# Sequence variants of a minibinder against a Kiloniella aldehyde-activating protein

The starting design was a helical minibinder of 86 residues that lay against its target, the aldehyde-activating protein from Kiloniella, mainly along its fourth helix. All complexes described here were computer models, and the binding outcomes were predicted from them rather than measured.

Target sequence: MPDTKKENNKHTGRCLCGNICFEIKSDLNDISACHCQQCRQWSGHFWASTDCLTDQLIFTSSLSSLTWYKSSDHAKRGFCATCGSSLFWKLTKDGEVGDYYAVSAGSLDDTSLLKTKRHIFCRYKGDYYTLEDNIPQEET

Starting design: GEARGEAILRRLGSPEKAKVVRNMLRFYAVFLRAVKSTKVDPKDFEKFLDEKLEEFLDNVDKLNPEELDKYYKRLARQVARHLYHQ

Folding the sequences together gives this model.
Amino acid sequence: MPDTKKENNKHTGRCLCGNICFEIKSDLNDISACHCQQCRQWSGHFWASTDCLTDQLIFTSSLSSLTWYKSSDHAKRGFCATCGSSLFWKLTKDGEVGDYYAVSAGSLDDTSLLKTKRHIFCRYKGDYYTLEDNIPQEET
Amino acid sequence: GEARGEAILRRLGSPEKAKVVRNMLRFYAVFLRAVKSTKVDPKDFEKFLDEKLEEFLDNVDKLNPEELDKYYKRLARQVARHLYHQ
């Protein structure tokens, strides 16, 4: 299958209030929708994210509102302390997988190129909704 | 499994693909050990990791080296998220 190479190498995003702005210089990866309890508690529903290497995401604003919550021994979650937008997830240790962000799909200014390709952690899905989109569902 | 991966590695002519296959096999071994220090059930994780290894190996001959490396990195991130998400 040919990679659908996006002509735009610049993808901008922001939190609700605009205090945190960024751009992703690489092509956007497909979206994973995570149904785990932490994601639901943190973002208010399942959390849909793309990802990019850390050196491909450039902040274009002050970072004074960007706050990190260490959600486990291995991960932290970035959000705007002014408006509450849930923006980022990162491993606290880089390891074999490299240094990358999971980036909120909803924080991107142009979402027309984003496609959700999988639902993950569906074992922990909330009881209040159903999934009828025919997108593959992974238990974990 | 690992044996299938080693067999594929022995027959690959492409040094670039061989490097990616070796990376995946090393990743597999490292993460089988890493699960012991987490709250994730080792049997569930081993099954998940086995499935990801087989998925990767099914694609070795279908993808060029650059595509295979991107595929490996995506699978590696999925595995890390699975292990460390909670």

Along binder helix 4, Arg77 formed a salt bridge with target Asp51, while Ala80, Arg81 and Tyr84 rested against target Val97, Trp89 and Leu91, respectively. Just beyond that helix, binder His85 met target Cys34, Cys36 and Phe121. Helix 2 faced the target loop bearing Glu96, and helix 3 formed salt bridges with target Arg123 and Glu138. All edits were made in the binder, and each variant was compared with the best design up to that point, called the baseline.

1. The edits p.Ser37Glu and p.Glu51Arg together were predicted to improve binding. Neither original residue had held a steady contact, whereas Glu37 in helix 2 grazed target His74 and Arg51 in helix 3 grazed target Glu138. Binder Arg74 no longer sat near the like-charged target Arg118, although binder Lys52 now did. A positive charge near Glu138 plausibly helped, but the effects of the edits could not be separated. Both were carried forward.

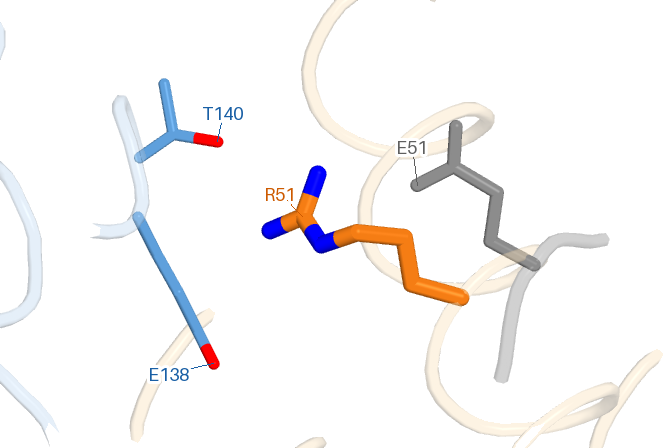
The p.Glu51Arg edit beside target Glu138 and Thr140, with the old side chain in gray, the new one in orange and target residues in blue. Each close-up shows one of several predicted models, with close polar atoms joined by dashes; the text counts only contacts that most of the models share.

2. The p.Tyr84Lys variant underperformed the baseline in silico. In helix 4, Tyr84 had laid its ring against target His74 and Leu91. The variant could not be placed reliably, so its contacts were unknown, but a flexible, charged lysine was probably a poor substitute for an aromatic ring on this partly nonpolar surface.

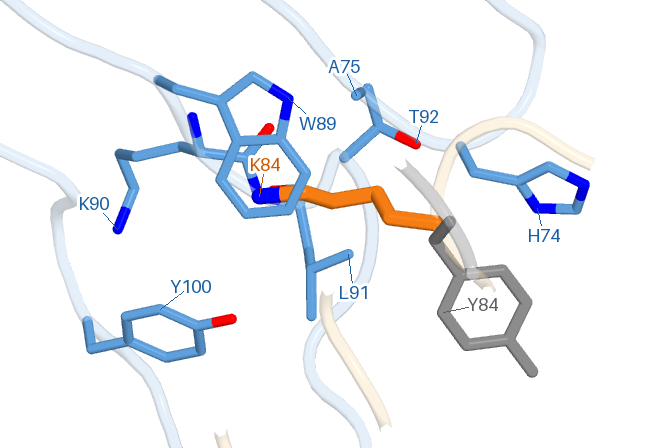
The p.Tyr84Lys variant laid onto the earlier design's pose, with target residues including His74, Trp89 and Leu91.

3. Combining p.Phe48Val with p.His85Asp was predicted to impair binding severely. Phe48 in helix 3 had only brushed target Glu138 and Thr140, but His85 in the terminal loop had nestled among target Cys34, Cys36, Cys39 and Phe121 and hydrogen-bonded to target Arg77. No dependable pose emerged for the variant. A short, charged aspartate may have suited the cysteine-rich pocket poorly, although the smaller residue at position 48 could also have contributed.

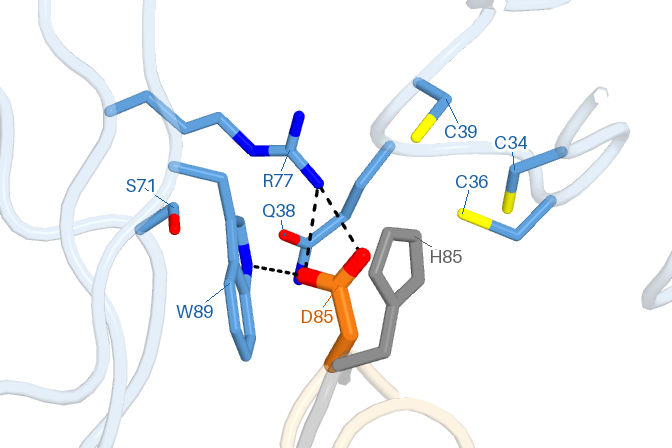
The p.His85Asp edit, with target residues including Cys34, Cys36, Cys39 and Arg77.

4. With p.Phe27Val, predicted binding was essentially unchanged. Phe27 in helix 2 had made only glancing contact with target Val97, and valine did the same with target Glu96, against which binder Val30 now settled. The large ring therefore seemed dispensable in this setting. The edit was not retained.

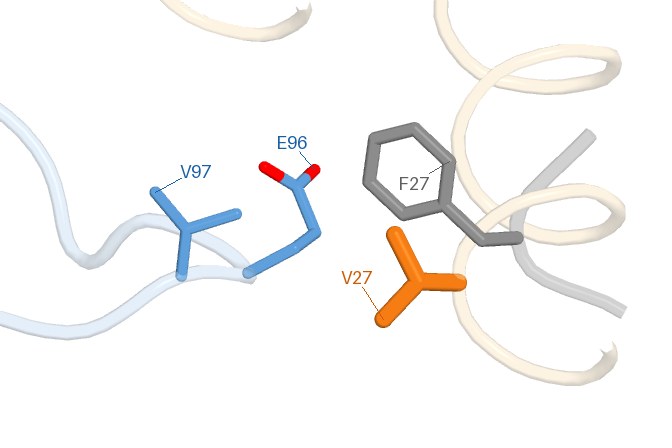
The p.Phe27Val edit beside target Glu96 and Val97.

5. The edit p.Arg77Ser was predicted to impair binding. Binder Arg77 had paired with target Asp51 and lain against target Tyr100. Serine kept the Tyr100 contact and added a backbone hydrogen bond to it, but the salt bridge disappeared, as did the contacts of binder Ala80 with target Val97 and binder His85 with target Cys39. Lost charge, lost reach or both could have explained the decline.

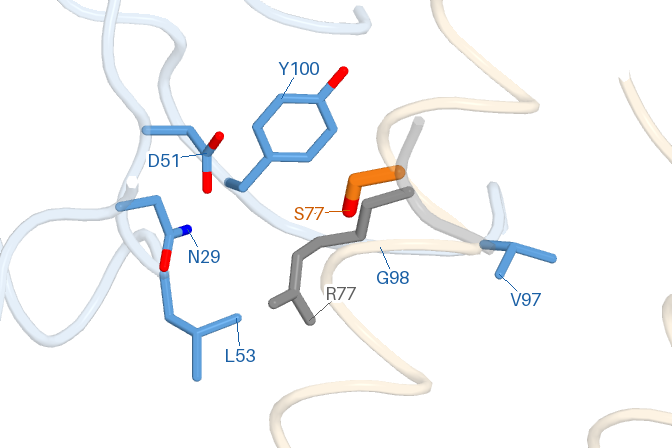
The p.Arg77Ser edit, with target residues including Asp51, Leu53 and Tyr100.

6. A variant carrying p.Phe48Leu and p.Arg77Met performed about as well as the baseline in silico. Leu48 remained marginal to the interface, near target Glu138. Met77 gave up the salt bridge but fitted against target Leu53 and Tyr100. Set beside the serine result, this suggested that a long side chain covering these strand residues could compensate for the missing charge, although the accompanying edit left that uncertain. Neither edit was kept.

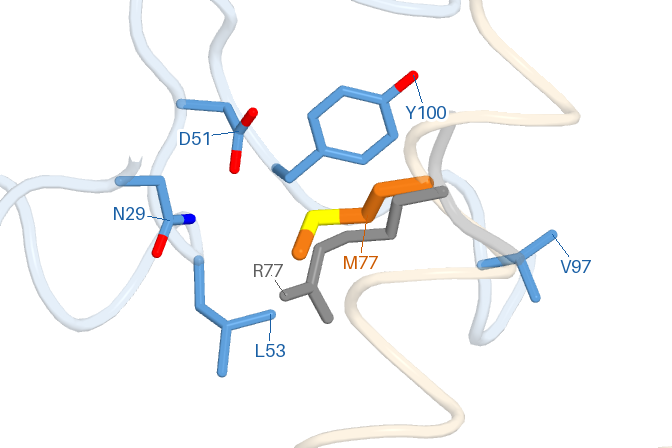
The p.Arg77Met edit, with target residues including Asp51, Leu53 and Tyr100.

7. The edit p.His85Gln had little effect on predicted binding. Glutamine preserved the contacts with target Cys34, Cys36 and Phe121, while losing target Cys39 and the hydrogen bond to target Arg77. The pocket apparently accepted a neutral polar side chain of similar reach in place of the ring. The baseline kept histidine.

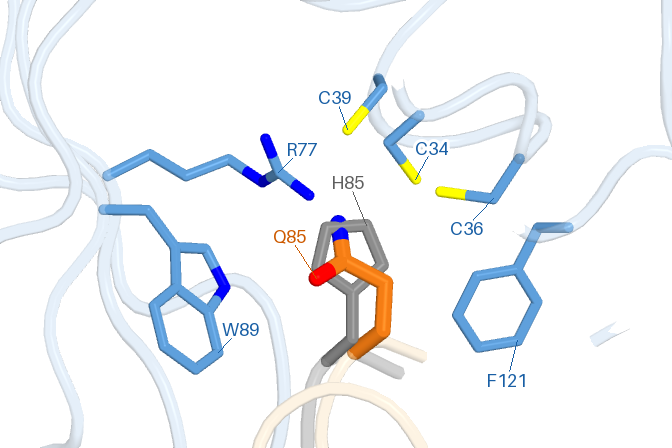
The p.His85Gln edit, with target residues including Cys34, Cys36, Cys39 and Phe121.

8. Together, p.Arg74Glu and p.Ala76Gly left the design level with the baseline in silico. Before and after editing, these helix 4 positions only skimmed target Asn29 and Val97, respectively. Such light involvement may explain why a charge reversal and the loss of a methyl group were tolerated. Neither was carried forward.

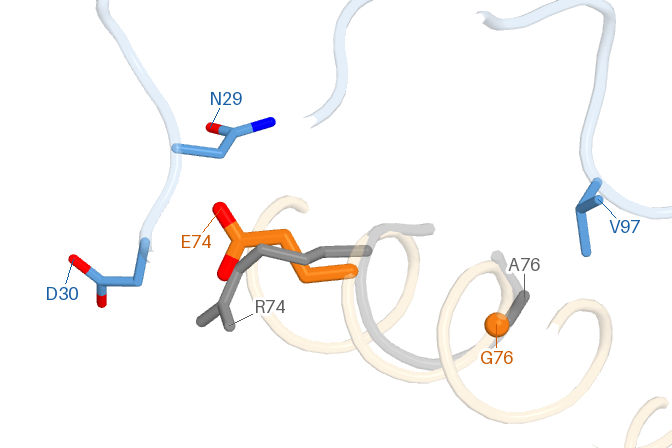
The p.Arg74Glu and p.Ala76Gly edits, with target Asn29, Asp30 and Val97.

9. The p.Ala80Glu variant outperformed the baseline in silico. From helix 4, alanine had reached only target Val97. Glutamate extended along target Leu91, Gly95 and Glu96 and hydrogen-bonded to the Glu96 backbone and to target Tyr100. Binder Tyr72, Lys73 and Ala76 also closed around target Val97. The gain probably arose because glutamate offered both a carbon stem for the nonpolar surface and a carboxylate to accept hydrogen bonds. This variant became the baseline.

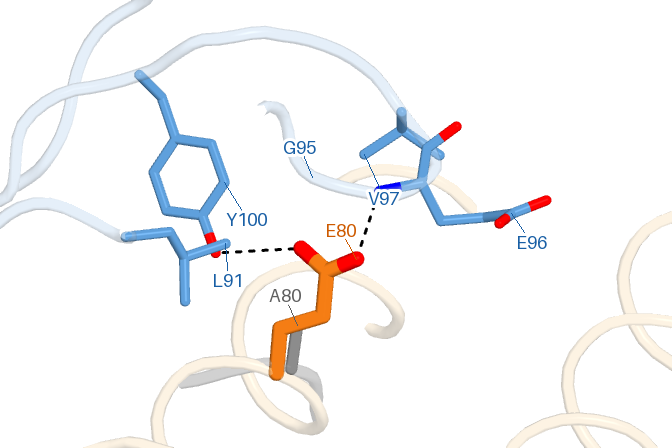
The p.Ala80Glu edit, with target Leu91, Gly95, Glu96, Val97 and Tyr100.

10. Predicted binding held steady with p.Lys73Glu. Lys73 in helix 4 had leaned on target Val97, whereas glutamate made no lasting contact. Binder Tyr72 also left Val97, but binder Phe27 and Arg77 came against it, which may have offset the losses. The edit was not adopted.

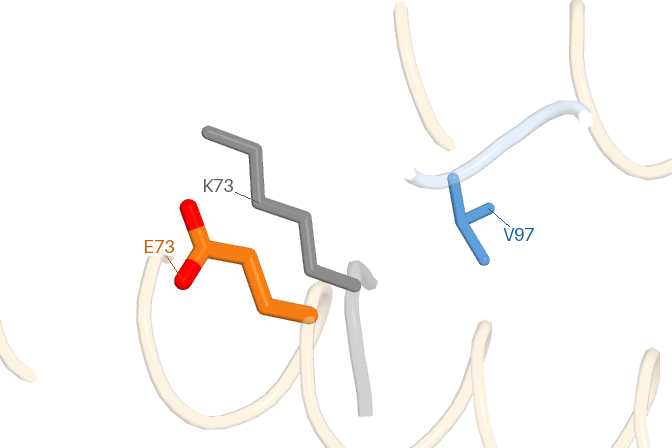
The p.Lys73Glu edit beside target Val97.

11. The edit p.Asp44Gly was predicted neither to improve nor to impair binding appreciably. It removed a salt bridge between helix 3 and target Arg123, leaving faint contact with target Thr140. Meanwhile, binder Arg81 gained a hydrogen bond to the backbone of target Ser49, and binder His82 met target Ile120. Either the salt bridge contributed little or these adjustments made up for it. Asp44 stayed in the baseline.

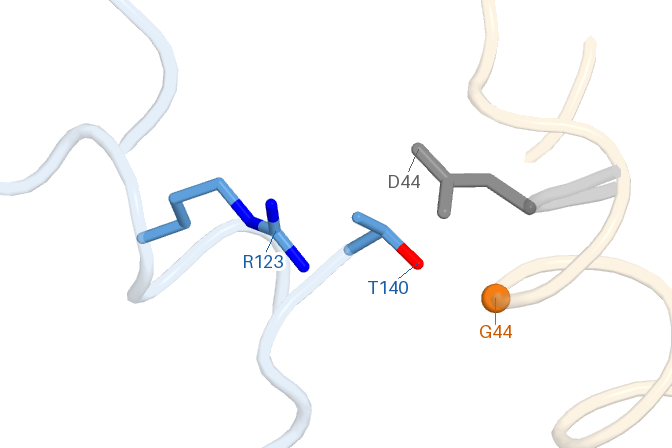
The p.Asp44Gly edit beside target Arg123 and Thr140.

12. The edit p.Lys52Thr was predicted to improve binding. Lys52 in helix 3 had formed a salt bridge with target Glu138 but had also sat close to the positive target Arg118. Threonine made no steady contact itself, yet binder Phe48 now rested on Arg118, binder Val40 met target Phe121, and binder Asp44 hydrogen-bonded to target Thr140. Relief of charge repulsion probably let this flank settle, outweighing the lost salt bridge and the lost contacts of binder Lys73 with target Val97 and binder His85 with target Cys36. The edit was carried forward.

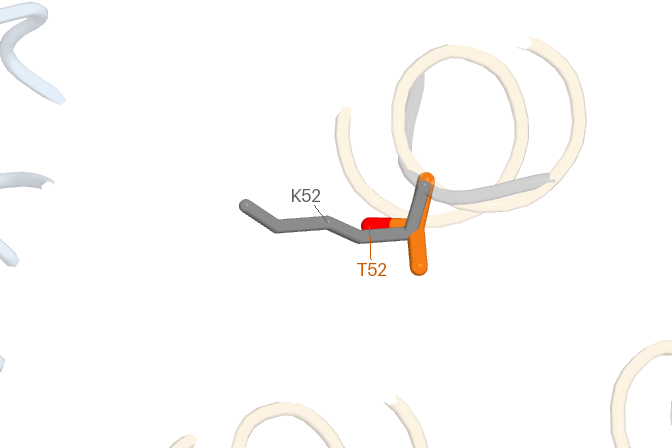
The p.Lys52Thr edit, with the old binder laid onto the new pose and no target residue close enough to be drawn.

13. The p.Glu80Thr variant underperformed in silico by a wide margin. Threonine still touched target Leu91 but lost target Gly95 and the hydrogen bonds to target Glu96 and Tyr100. Binder Phe27 and Phe31 also parted from Glu96. The short, branched side chain was presumably unable to reach the groups through which glutamate had held this loop.

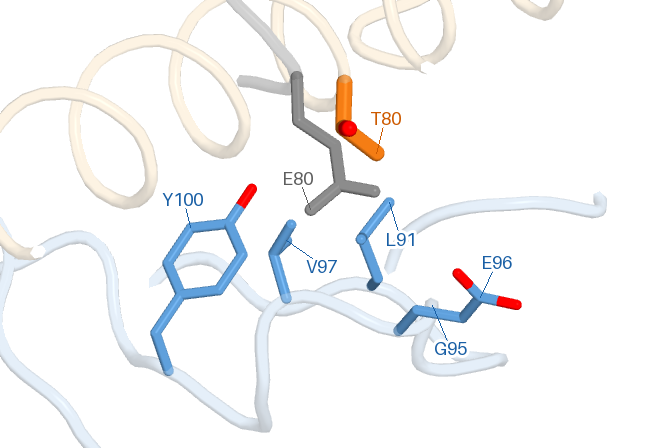
The p.Glu80Thr edit, with target Leu91, Gly95, Glu96, Val97 and Tyr100.

14. Introducing p.Asp41Ser made no clear difference in silico. Asp41, in the loop before helix 3, had lain at the fringe of target Arg123 and Thr140, and serine kept only a light touch on Thr140. This was consistent with a peripheral position whose charge mattered little. The baseline was unchanged.

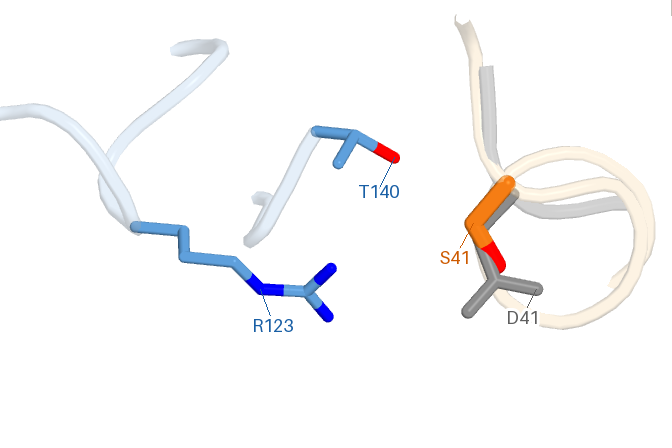
The p.Asp41Ser edit beside target Arg123 and Thr140.

15. The pair p.Val40Ala and p.Glu80Leu was predicted to impair binding greatly. Shortening binder loop residue 40 removed its contact with target Phe121. Leu80 lay against target Val97, but its nonpolar side chain could not reproduce glutamate's hydrogen bonds, and binder Phe27 and Phe31 again left target Glu96. The resemblance to the threonine variant pointed toward position 80, although the share of each edit remained unresolved.

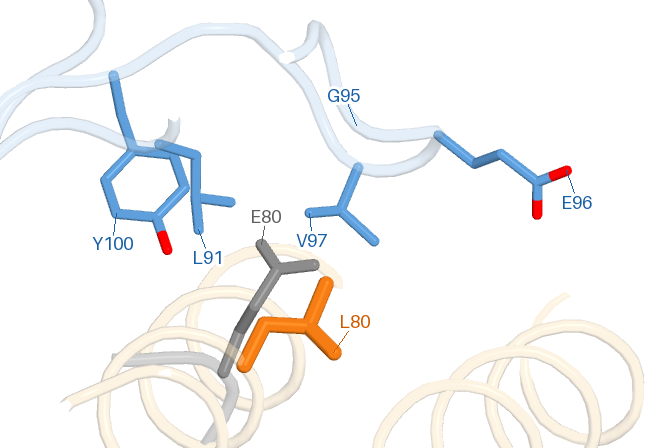
The p.Glu80Leu edit, with target Leu91, Gly95, Glu96, Val97 and Tyr100.

16. When p.Arg74Glu and p.Ala76Gly were applied again, now to the updated baseline, the variant underperformed in silico. Position 74 kept its contact and backbone hydrogen bond with target Asn29. Ala76, however, had by now settled against target Val97, which glycine scarcely reached, and binder Glu80 lost contact with target Leu91. Removing an engaged methyl group, perhaps also loosening the helix, could explain the contrast with variant 8, though an effect of the charge reversal was not excluded.

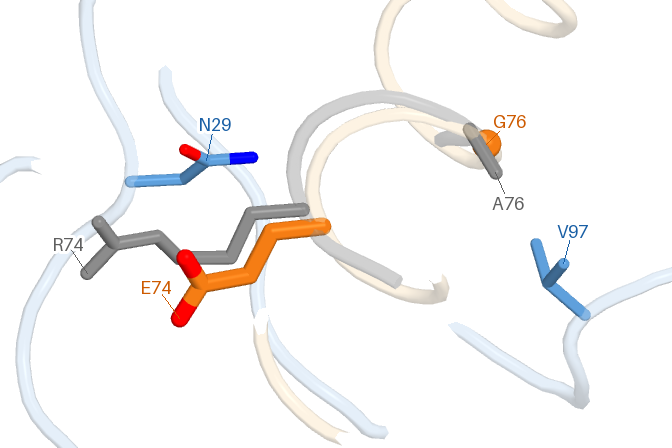
The p.Arg74Glu and p.Ala76Gly edits, with target Asn29 and Val97.

17. The edit p.Glu80Lys was predicted to impair binding sharply. Lysine retained contact with target Leu91 but not the hydrogen bonds to target Glu96 and Tyr100, and binder Phe27 and Phe31 once more lost Glu96. Length alone thus seemed insufficient, probably because lysine's ammonium group cannot accept hydrogen bonds as a carboxylate does.

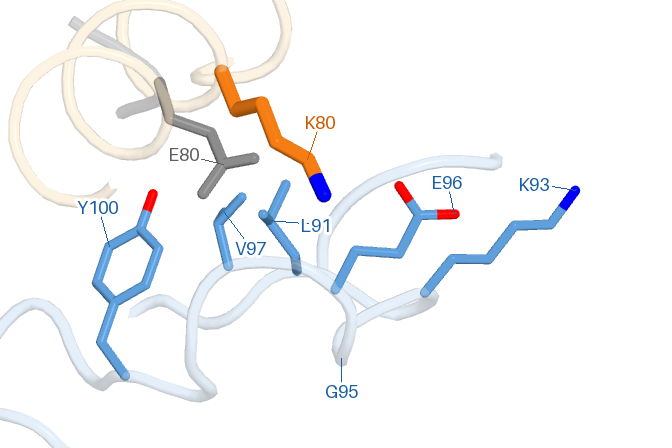
The p.Glu80Lys edit, with target residues including Leu91, Lys93, Glu96 and Tyr100.

The best design overall was variant 12, which carried p.Ser37Glu, p.Glu51Arg, p.Lys52Thr and p.Ala80Glu. It far outperformed the starting design in silico, and its interface was modeled with confidence.

Final design: GEARGEAILRRLGSPEKAKVVRNMLRFYAVFLRAVKETKVDPKDFEKFLDRTLEEFLDNVDKLNPEELDKYYKRLARQVERHLYHQ

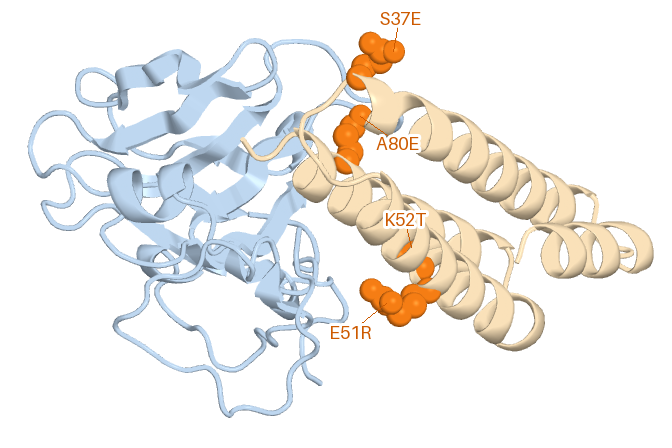
The whole final complex, with the target in pale blue, the binder in pale orange and the side chains that differ from the start as orange spheres.

Taken together, the predictions favored an interface carried by binder helix 4 and its trailing loop. The clearest preference was for glutamate at position 80, lying along target Leu91 and hydrogen-bonding to target Tyr100 and the Glu96 backbone. They also favored tyrosine over lysine at 84, histidine or glutamine at 85, and a long side chain at 77, either arginine or possibly methionine. In the final model, binder Gln78, Arg81 and His82 added hydrogen bonds to target Asn29, Ser49 and Thr140, respectively, although these positions were never varied. On helix 3, the preferred arrangement placed Arg51 in a salt bridge with target Glu138 and a small neutral residue at 52, while binder positions 27, 41, 44 and 73 tolerated the edits tried.

The predictions argued against a positive charge at binder position 52 near target Arg118, serine at 77, and alanine, threonine or lysine at 80. With less certainty, because they came in paired edits, they also disfavored leucine at 80, aspartate at 85, and glycine at 76 once that position rested against target Val97.